# Successive mutations of a minibinder against an ArsR family transcriptional regulator

The target is a bacterial ArsR family transcriptional regulator.

Target sequence: MALKSIERVDTVERATLLAGFHALGDPIRLGAIEHLRQGELCVCDLCELLGVSQSKLSFHLKVLREAGLIEVRQDGRWNYYRLNSMGFERLEQYLASLAGWVTGGDRACCS

Starting binder sequence: NKIKKKIFKKLIKAYKKLVKKAKKKGGDPADLELIMESLKDVIEDFFDEEEQEKLFEKFDEIIEKELKNN

Predicted complex (target, then binder):
């Protein structure tokens, strides 16, 4: 019973990680992220900076938002997007755990 | 195939209807963005990148036509 509960939590965590890495696997989405490092931007600003249409960018922003990598706030007639550091921290922690596994795995050979 | 072509045509019609509805409410950019949020899963599930590009071109034509007629 307890192992089943742990496996369900691990399954949700795995799906969240997959969504995050999937969201990063696109040049338009990476470009948007790089521009958002400088501050909040609306769709119009990102379209101009990236050279892509509004409908195409809106699709990609939804992919990033569903992955938890960006957030949106509405101010008047416009939506403004910003990076969500917690989403990136989650991915960073996973990658760091893999790097630690590689470096820490051969202790027996040094004894 | 026939099913993909049918879904493609239905998406074009749905997008046009939703853009016209948003235009009646003032045409706010935030409202136009919500249309894509409602359609994203169907687009992603049924079409590859090349087919998606064709959809986006059609959506852009619709936005241009509907919002330029002010």
């Amino acid at each position: 019973m307890a192992l089943k509960s742990i496996e369900r939590v691990d399954t949700v965590e795995r799906a969240t990680l997959l969504a995050g890495f999937h969201a990063l696997g696109d040049p338009i989405r990476l470009g948007a992220i790089e521009h958002l490092r400088q501050g909040e931007l609306c769709v119009c600003d990102l379209c101009e900076l990236l050279g892509v249409s509004q409908s195409k960018l809106s699709f990609h922003l939804k992919v990033l938002r569903e992955a938890g990598l960006i957030e949106v706030r509405q101010d008047g007639r416009w939506n403004y997007y910003r990076l969500n550091s917690m989403g990136f921290e989650r991915l960073e922690q996973y990658l760091a755990s893999l790097a630690g596994w590689v470096t820490g795995g051969d202790r027996a050979c040094c004894s | 195939n026939k099913i993909k072509k049918k879904i493609f045509k239905k998406l074009i019609k749905a997008y046009k209807k939703l853009v016209k509805k948003a235009k009646k409410k003032g045409g706010d950019p935030a409202d136009l963005e919500l249309i894509m949020e409602s359609l994203k899963d169907v687009i992603e599930d049924f079409f590859d990148e090349e087919e998606q590009e064709k959809l986006f071109e059609k959506f852009d034509e619709i936005i241009e036509k509907e919002l330029k007629n002010n």

Every structure and every change in binding described here is a computational prediction, not a measurement.

Round 1. E33D+E37A is predicted to bind more tightly than the starting design and becomes the incumbent. Both positions lie in binder helix 2. The shorter D33 gives up packing against target V43, but keeps the hydrogen bonds to target N79 and Y81 and adds one to S58. A37 still rests against target K62, without the former salt bridges to K62 and R65. Aspartate may fit this polar patch better, although the effects of the two mutations cannot be separated.

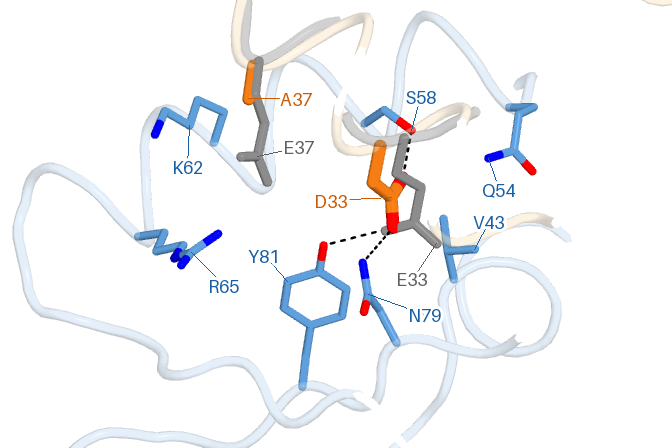
E33D+E37A with target V43, S58, K62, R65, N79 and Y81; old side chains are gray, new ones orange and target residues blue. In every panel, a dashed line is a polar contact in that particular model; the discussion ignores those that don't recur across predictions.

Round 2. With A30V+E53K, predicted affinity falls sharply, and no reliable complex is modelled. In the incumbent, A30 in helix 2 shares a backbone hydrogen bond with target R77, and E53 in helix 3 forms a salt bridge with target K56. Valine may crowd the close approach of the backbones, while lysine would put like charges together.

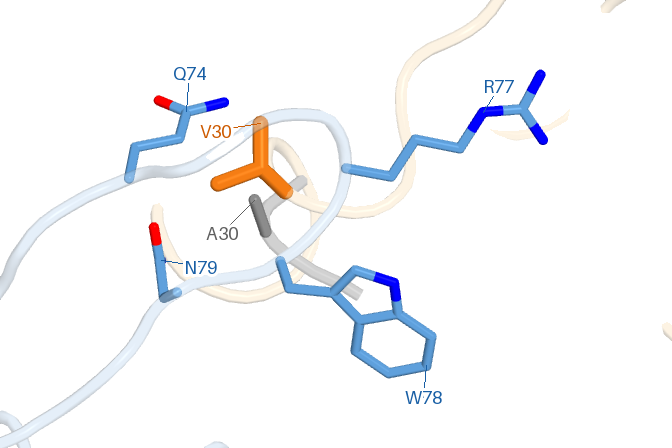
A30V overlaid on the incumbent's pose, with target Q74, R77, W78 and N79.

Round 3. F56Q+D60E, both in helix 3, is predicted to bind far more weakly. The variant cannot be placed with confidence, so only the old contacts offer clues. Binder F56 lies against target K56 and F59, and binder D60 hydrogen-bonds to target S53 and S55. Glutamine removes an aromatic surface, and the longer glutamate may overshoot the serines.

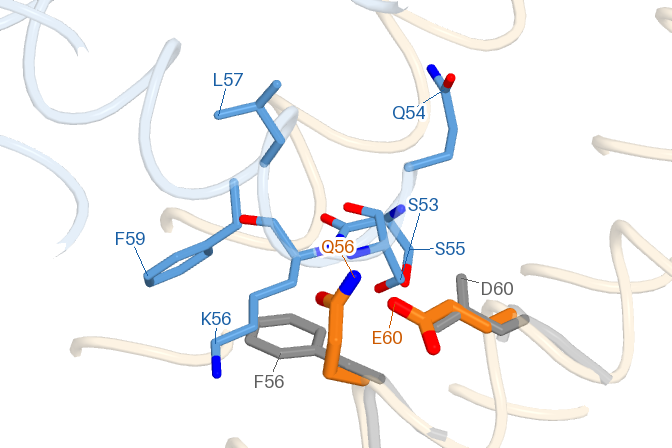
F56Q+D60E overlaid on the incumbent's pose, with target S53, S55, K56 and F59.

Round 4. L34S is predicted to be helpful and is carried forward. Neither leucine nor serine at this helix 2 position makes a lasting contact with the target. Elsewhere, binder A30 regains the packing against target W78 that it lost in round 1, and binder D60 loses a hydrogen bond to the backbone of target S55. These small shifts do not clearly explain the gain.

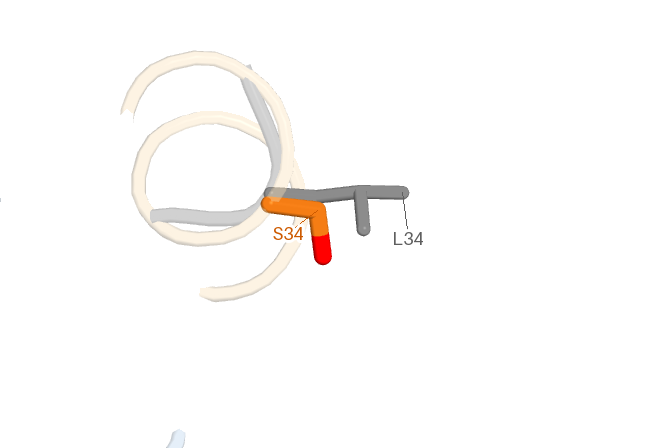
L34S, with no target residue near enough to be drawn.

Round 5. Predicted affinity falls steeply for M36R+F56S, which has no dependable binding geometry. In the incumbent, M36 in helix 2 covers target S55, S58 and F59, and binder F56 meets the same phenylalanine from helix 3. Replacing both with charged or polar side chains probably dismantles the hydrophobic centre of the interface.

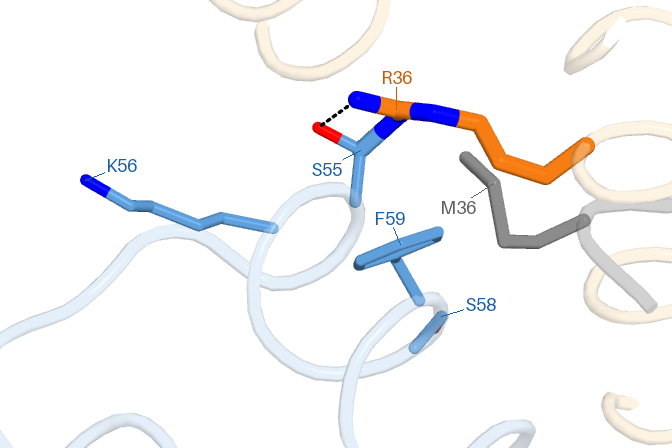
M36R with target S55, K56, S58 and F59.

Round 6. P29L+L32E+E44K+E53A is predicted to be very harmful, leaving the binder's placement uncertain. Along helix 2 of the incumbent, P29 sits against target R77 and W78, L32 grazes target Q54, and E44 touches target F59 and hydrogen-bonds to H22. Alanine at binder position 53 also cannot form the salt bridge to target K56. With so much changed, no single mutation can be blamed.

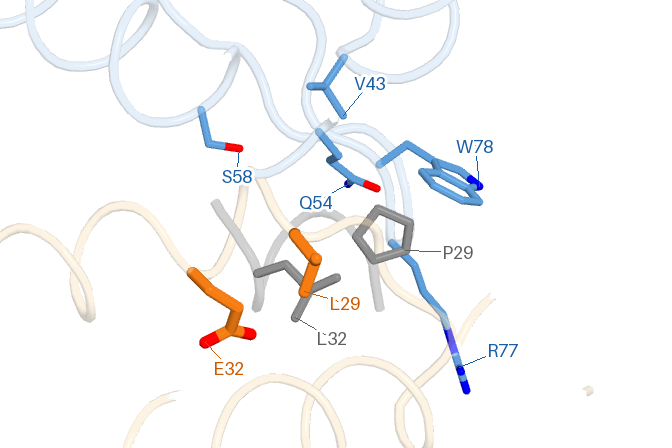
P29L+L32E with target V43, Q54, S58, R77 and W78.

Round 7. The D28P variant is predicted to bind more weakly and is not kept. Binder D28, in the loop before helix 2, packs against target R77 and forms a salt bridge with it, whereas proline only brushes that arginine. Looser contact with R77 is a plausible cause. Contacts also shift along helix 3, where binder I63 now meets target Q54, but evidently do not compensate.

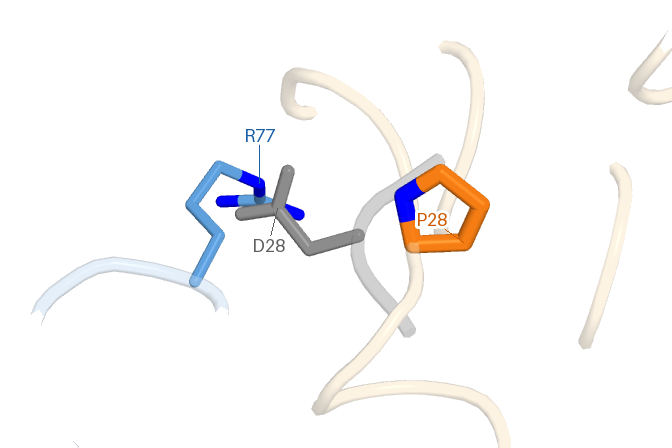
D28P with target R77.

Round 8. D28S+M36V+E44Q+K58E leaves predicted affinity about unchanged, and the incumbent stays. S28 remains packed against target R77 without a salt bridge, and V36 covers target S55, S58 and F59 as methionine does. Q44 keeps contact with target F59 but loses the hydrogen bond to H22, while binder position 58 in helix 3 has no steady contact either way. Both lost polar interactions appear dispensable, unless gains and losses cancel.

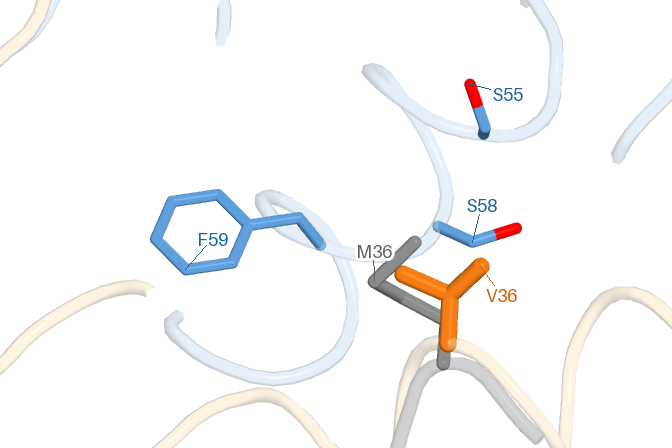
M36V with target S55, S58 and F59.

Round 9. K40L alone causes a large fall in predicted affinity. Binder K40, in helix 2, lays its hydrocarbon stem along target F59, K62 and V63 and ends in a salt bridge with E66. Leucine retains only the F59 and K62 contacts, and the hydrogen bond from binder E44 to target H22 also disappears. The site seems to need lysine's reach and positive tip as well as nonpolar packing.

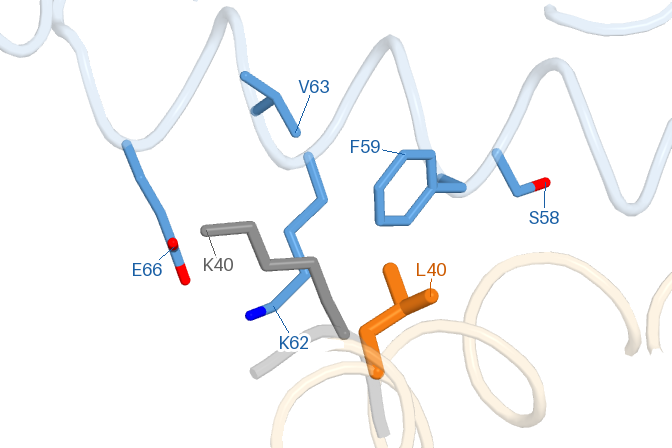
K40L with target F59, K62, V63 and E66.

Round 10. P29G+L32I+E44V+I63M is predicted to bind much more weakly, with no trustworthy arrangement of the two chains. Glycine removes the rigid ring that meets target R77 and W78 and may loosen the start of helix 2. Valine cannot reproduce the hydrogen bond from binder E44 to target H22. Binder L32 and I63, the latter in helix 3, only skim the target in the incumbent, and the share of each mutation is unknown.

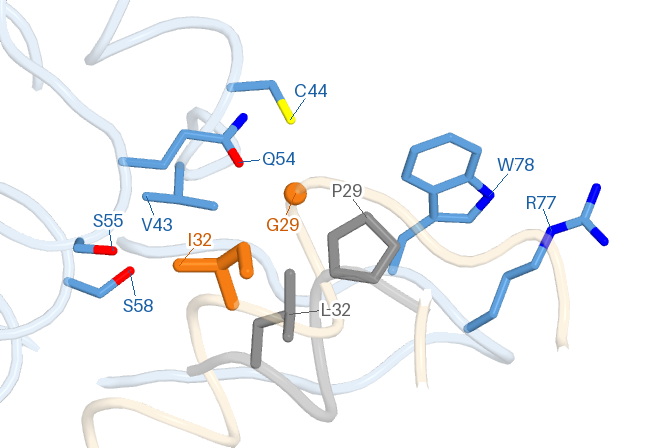
P29G+L32I with target V43, Q54, R77 and W78.

Round 11. D33N+D60A is predicted to be strongly harmful and yields no convincing complex. It alters two polar anchors: binder D33, bonded to target S58, N79 and Y81, and binder D60, bonded to target S53 and S55. Asparagine keeps the size of aspartate but loses the charge and trades an acceptor for a donor, while the alanine side chain cannot hydrogen-bond at all. Either change could be responsible.

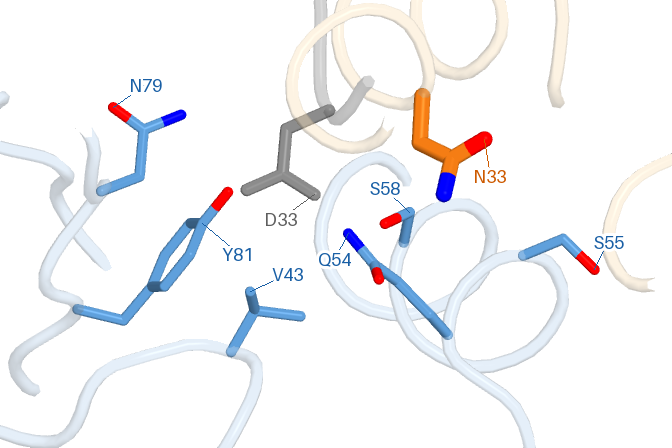
D33N overlaid on the incumbent's pose, with target V43, S58, N79 and Y81.

Round 12. With L32D, predicted affinity falls greatly, even though binder L32 makes only a glancing contact with target Q54. Aspartate there has no steady partner, but its neighbours rearrange. Binder D28 and P29 lose their contacts with target R77, binder D31 bonds to target N79, and binder D33 gains salt bridges to target K62 and R65. Another negative charge in this acidic stretch may shift the start of helix 2, at a cost the new bonds do not repay.

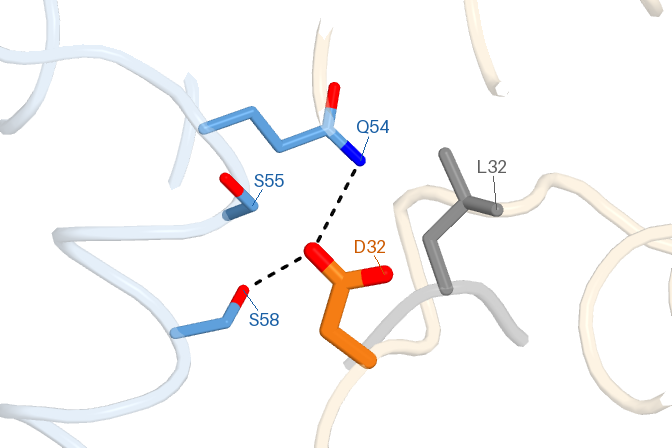
L32D with target Q54, S55 and S58.

Round 13. Predicted affinity rises with M36V+E44A+E53D+I63M, which becomes the incumbent. V36 preserves the packing against target S55, S58 and F59, and A44 touches target F59 without bonding to H22. D53 keeps the salt bridge to target K56 but not the packing, and M63 settles against target Q54, where isoleucine only grazed target S55. Binder A30 also gains packing and a backbone hydrogen bond with target N79, and binder D33 now meets target V43. Smaller side chains may let helix 2 seat more closely, but the credit belongs to the set.

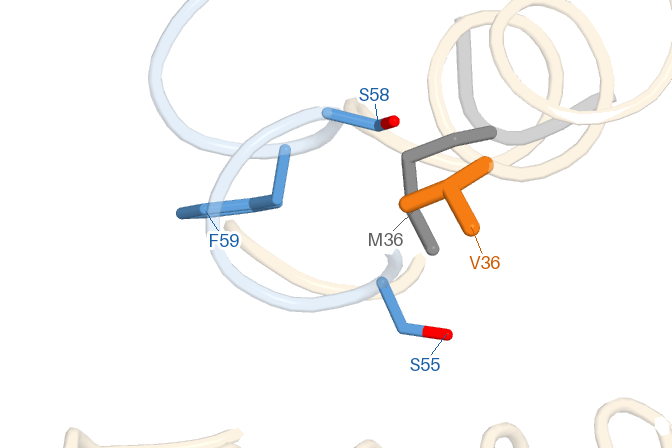
M36V with target S55, S58 and F59.

Round 14. D28E+I43R+A44T+D53P is predicted to bind far more weakly than the new incumbent, and its position on the target is unresolved. Binder I43 and A44 in helix 2 both contact target F59, whose ring probably suits nonpolar neighbours better. Proline at binder position 53 removes the charge paired with target K56 and may distort helix 3, while E28 lengthens the side chain facing target R77.

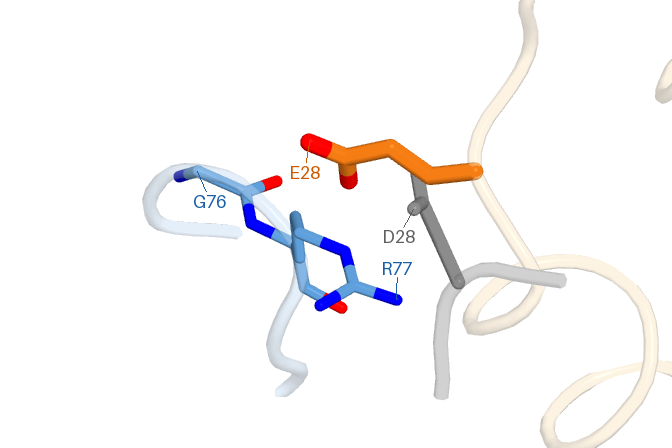
D28E overlaid on the incumbent's pose, with target G76 and R77.

Round 15. D28P+K68Y is predicted to be harmless but brings no clear gain, so it is not adopted. P28 loses the salt bridge to target R77 yet stays packed against it, unlike in round 7. Binder position 68, in the terminal loop, has no persistent contact before or after, and binder M63 loses its packing with target Q54. Together with round 8, this suggests that close contact with R77 matters more than charge pairing.

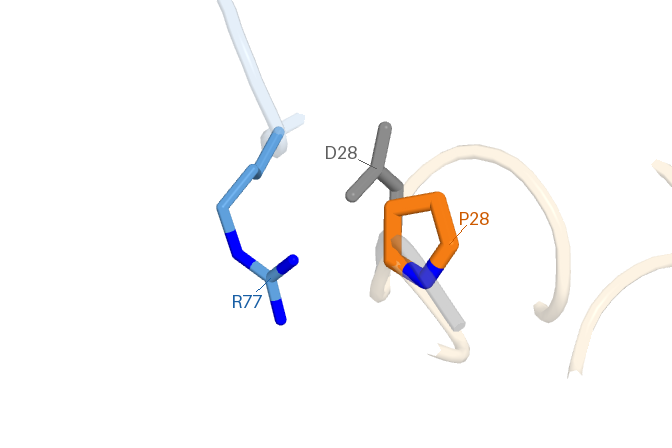
D28P with target R77.

Round 16. For D28Q+K40Y+Q52W+D60L, predicted affinity falls heavily, and no credible binding mode emerges. The mutations remove the charges that pair with target R77 and E66, along with the carboxylate that bonds to target S53 and S55. Binder K40 and Q52, the latter in helix 3, both touch target F59, so two bulky aromatic replacements may also crowd that ring.

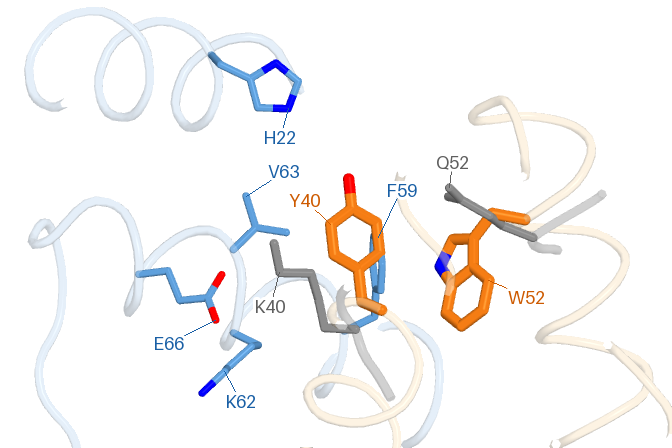
K40Y+Q52W overlaid on the incumbent's pose, with target H22, F59, K62, V63 and E66.

Round 17. V36I is predicted to be severely harmful, and the binder no longer docks reliably. Binder V36 fits against target S55, S58 and F59, and isoleucine adds just one carbon. Size alone is an unlikely explanation, because methionine is accommodated here in earlier incumbents. A side chain that is both β-branched and longer than valine may be unable to bend out of the way as methionine can.

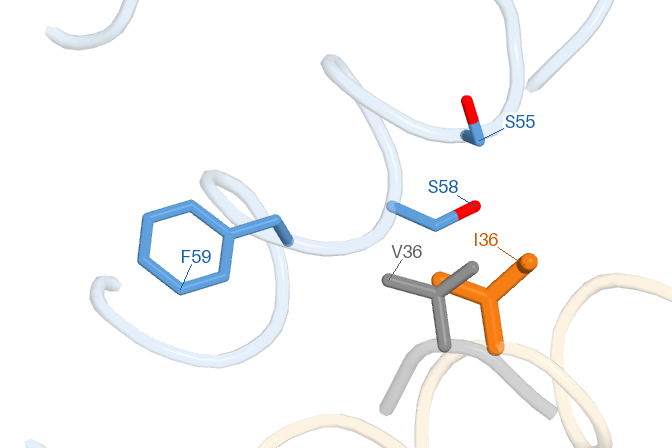
V36I with target S55, S58 and F59.

The best design is the incumbent from round 13, which carries E33D+L34S+M36V+E37A+E44A+E53D+I63M. It is predicted to bind far more tightly than the starting design, and its interface is modelled with confidence.

Final binder sequence: NKIKKKIFKKLIKAYKKLVKKAKKKGGDPADLDSIVASLKDVIADFFDEEEQDKLFEKFDEIMEKELKNN

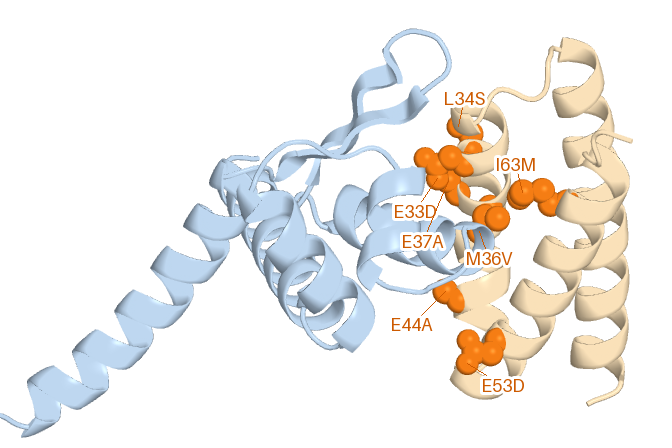
The whole final complex, with the target pale blue, the binder pale orange and side chains that differ from the start as orange spheres.

The predictions favor a binder whose helices 2 and 3 surround target F59 and the neighbouring S55 with mostly nonpolar side chains: valine or methionine at binder position 36, isoleucine at 43 and phenylalanine at 56, with alanine sufficient at 44. Lysine at binder position 40 joins this packing while reaching target E66, and its value is supported by a single mutation.

Around that centre, the favored design uses short acids: binder D33 for target S58, N79 and Y81, binder D60 for target S53 and S55, and binder D53 for target K56. Binder residues 28 to 30 stay close to target R77 and W78, with proline at 29 and alanine at 30, and binder M63 reaches target Q54. Most of these preferences rest on combined mutations and are therefore less certain. Serine at binder position 34 helps without a direct contact, and the polar bonds of the original binder E37 and E44 appear expendable.

The predictions argue most directly against isoleucine at binder position 36, leucine at 40 and aspartate at 32. They also disfavor changes that loosen contact with target R77, and combinations that replace the nonpolar side chains around target F59 with polar ones or disturb the aspartate anchors.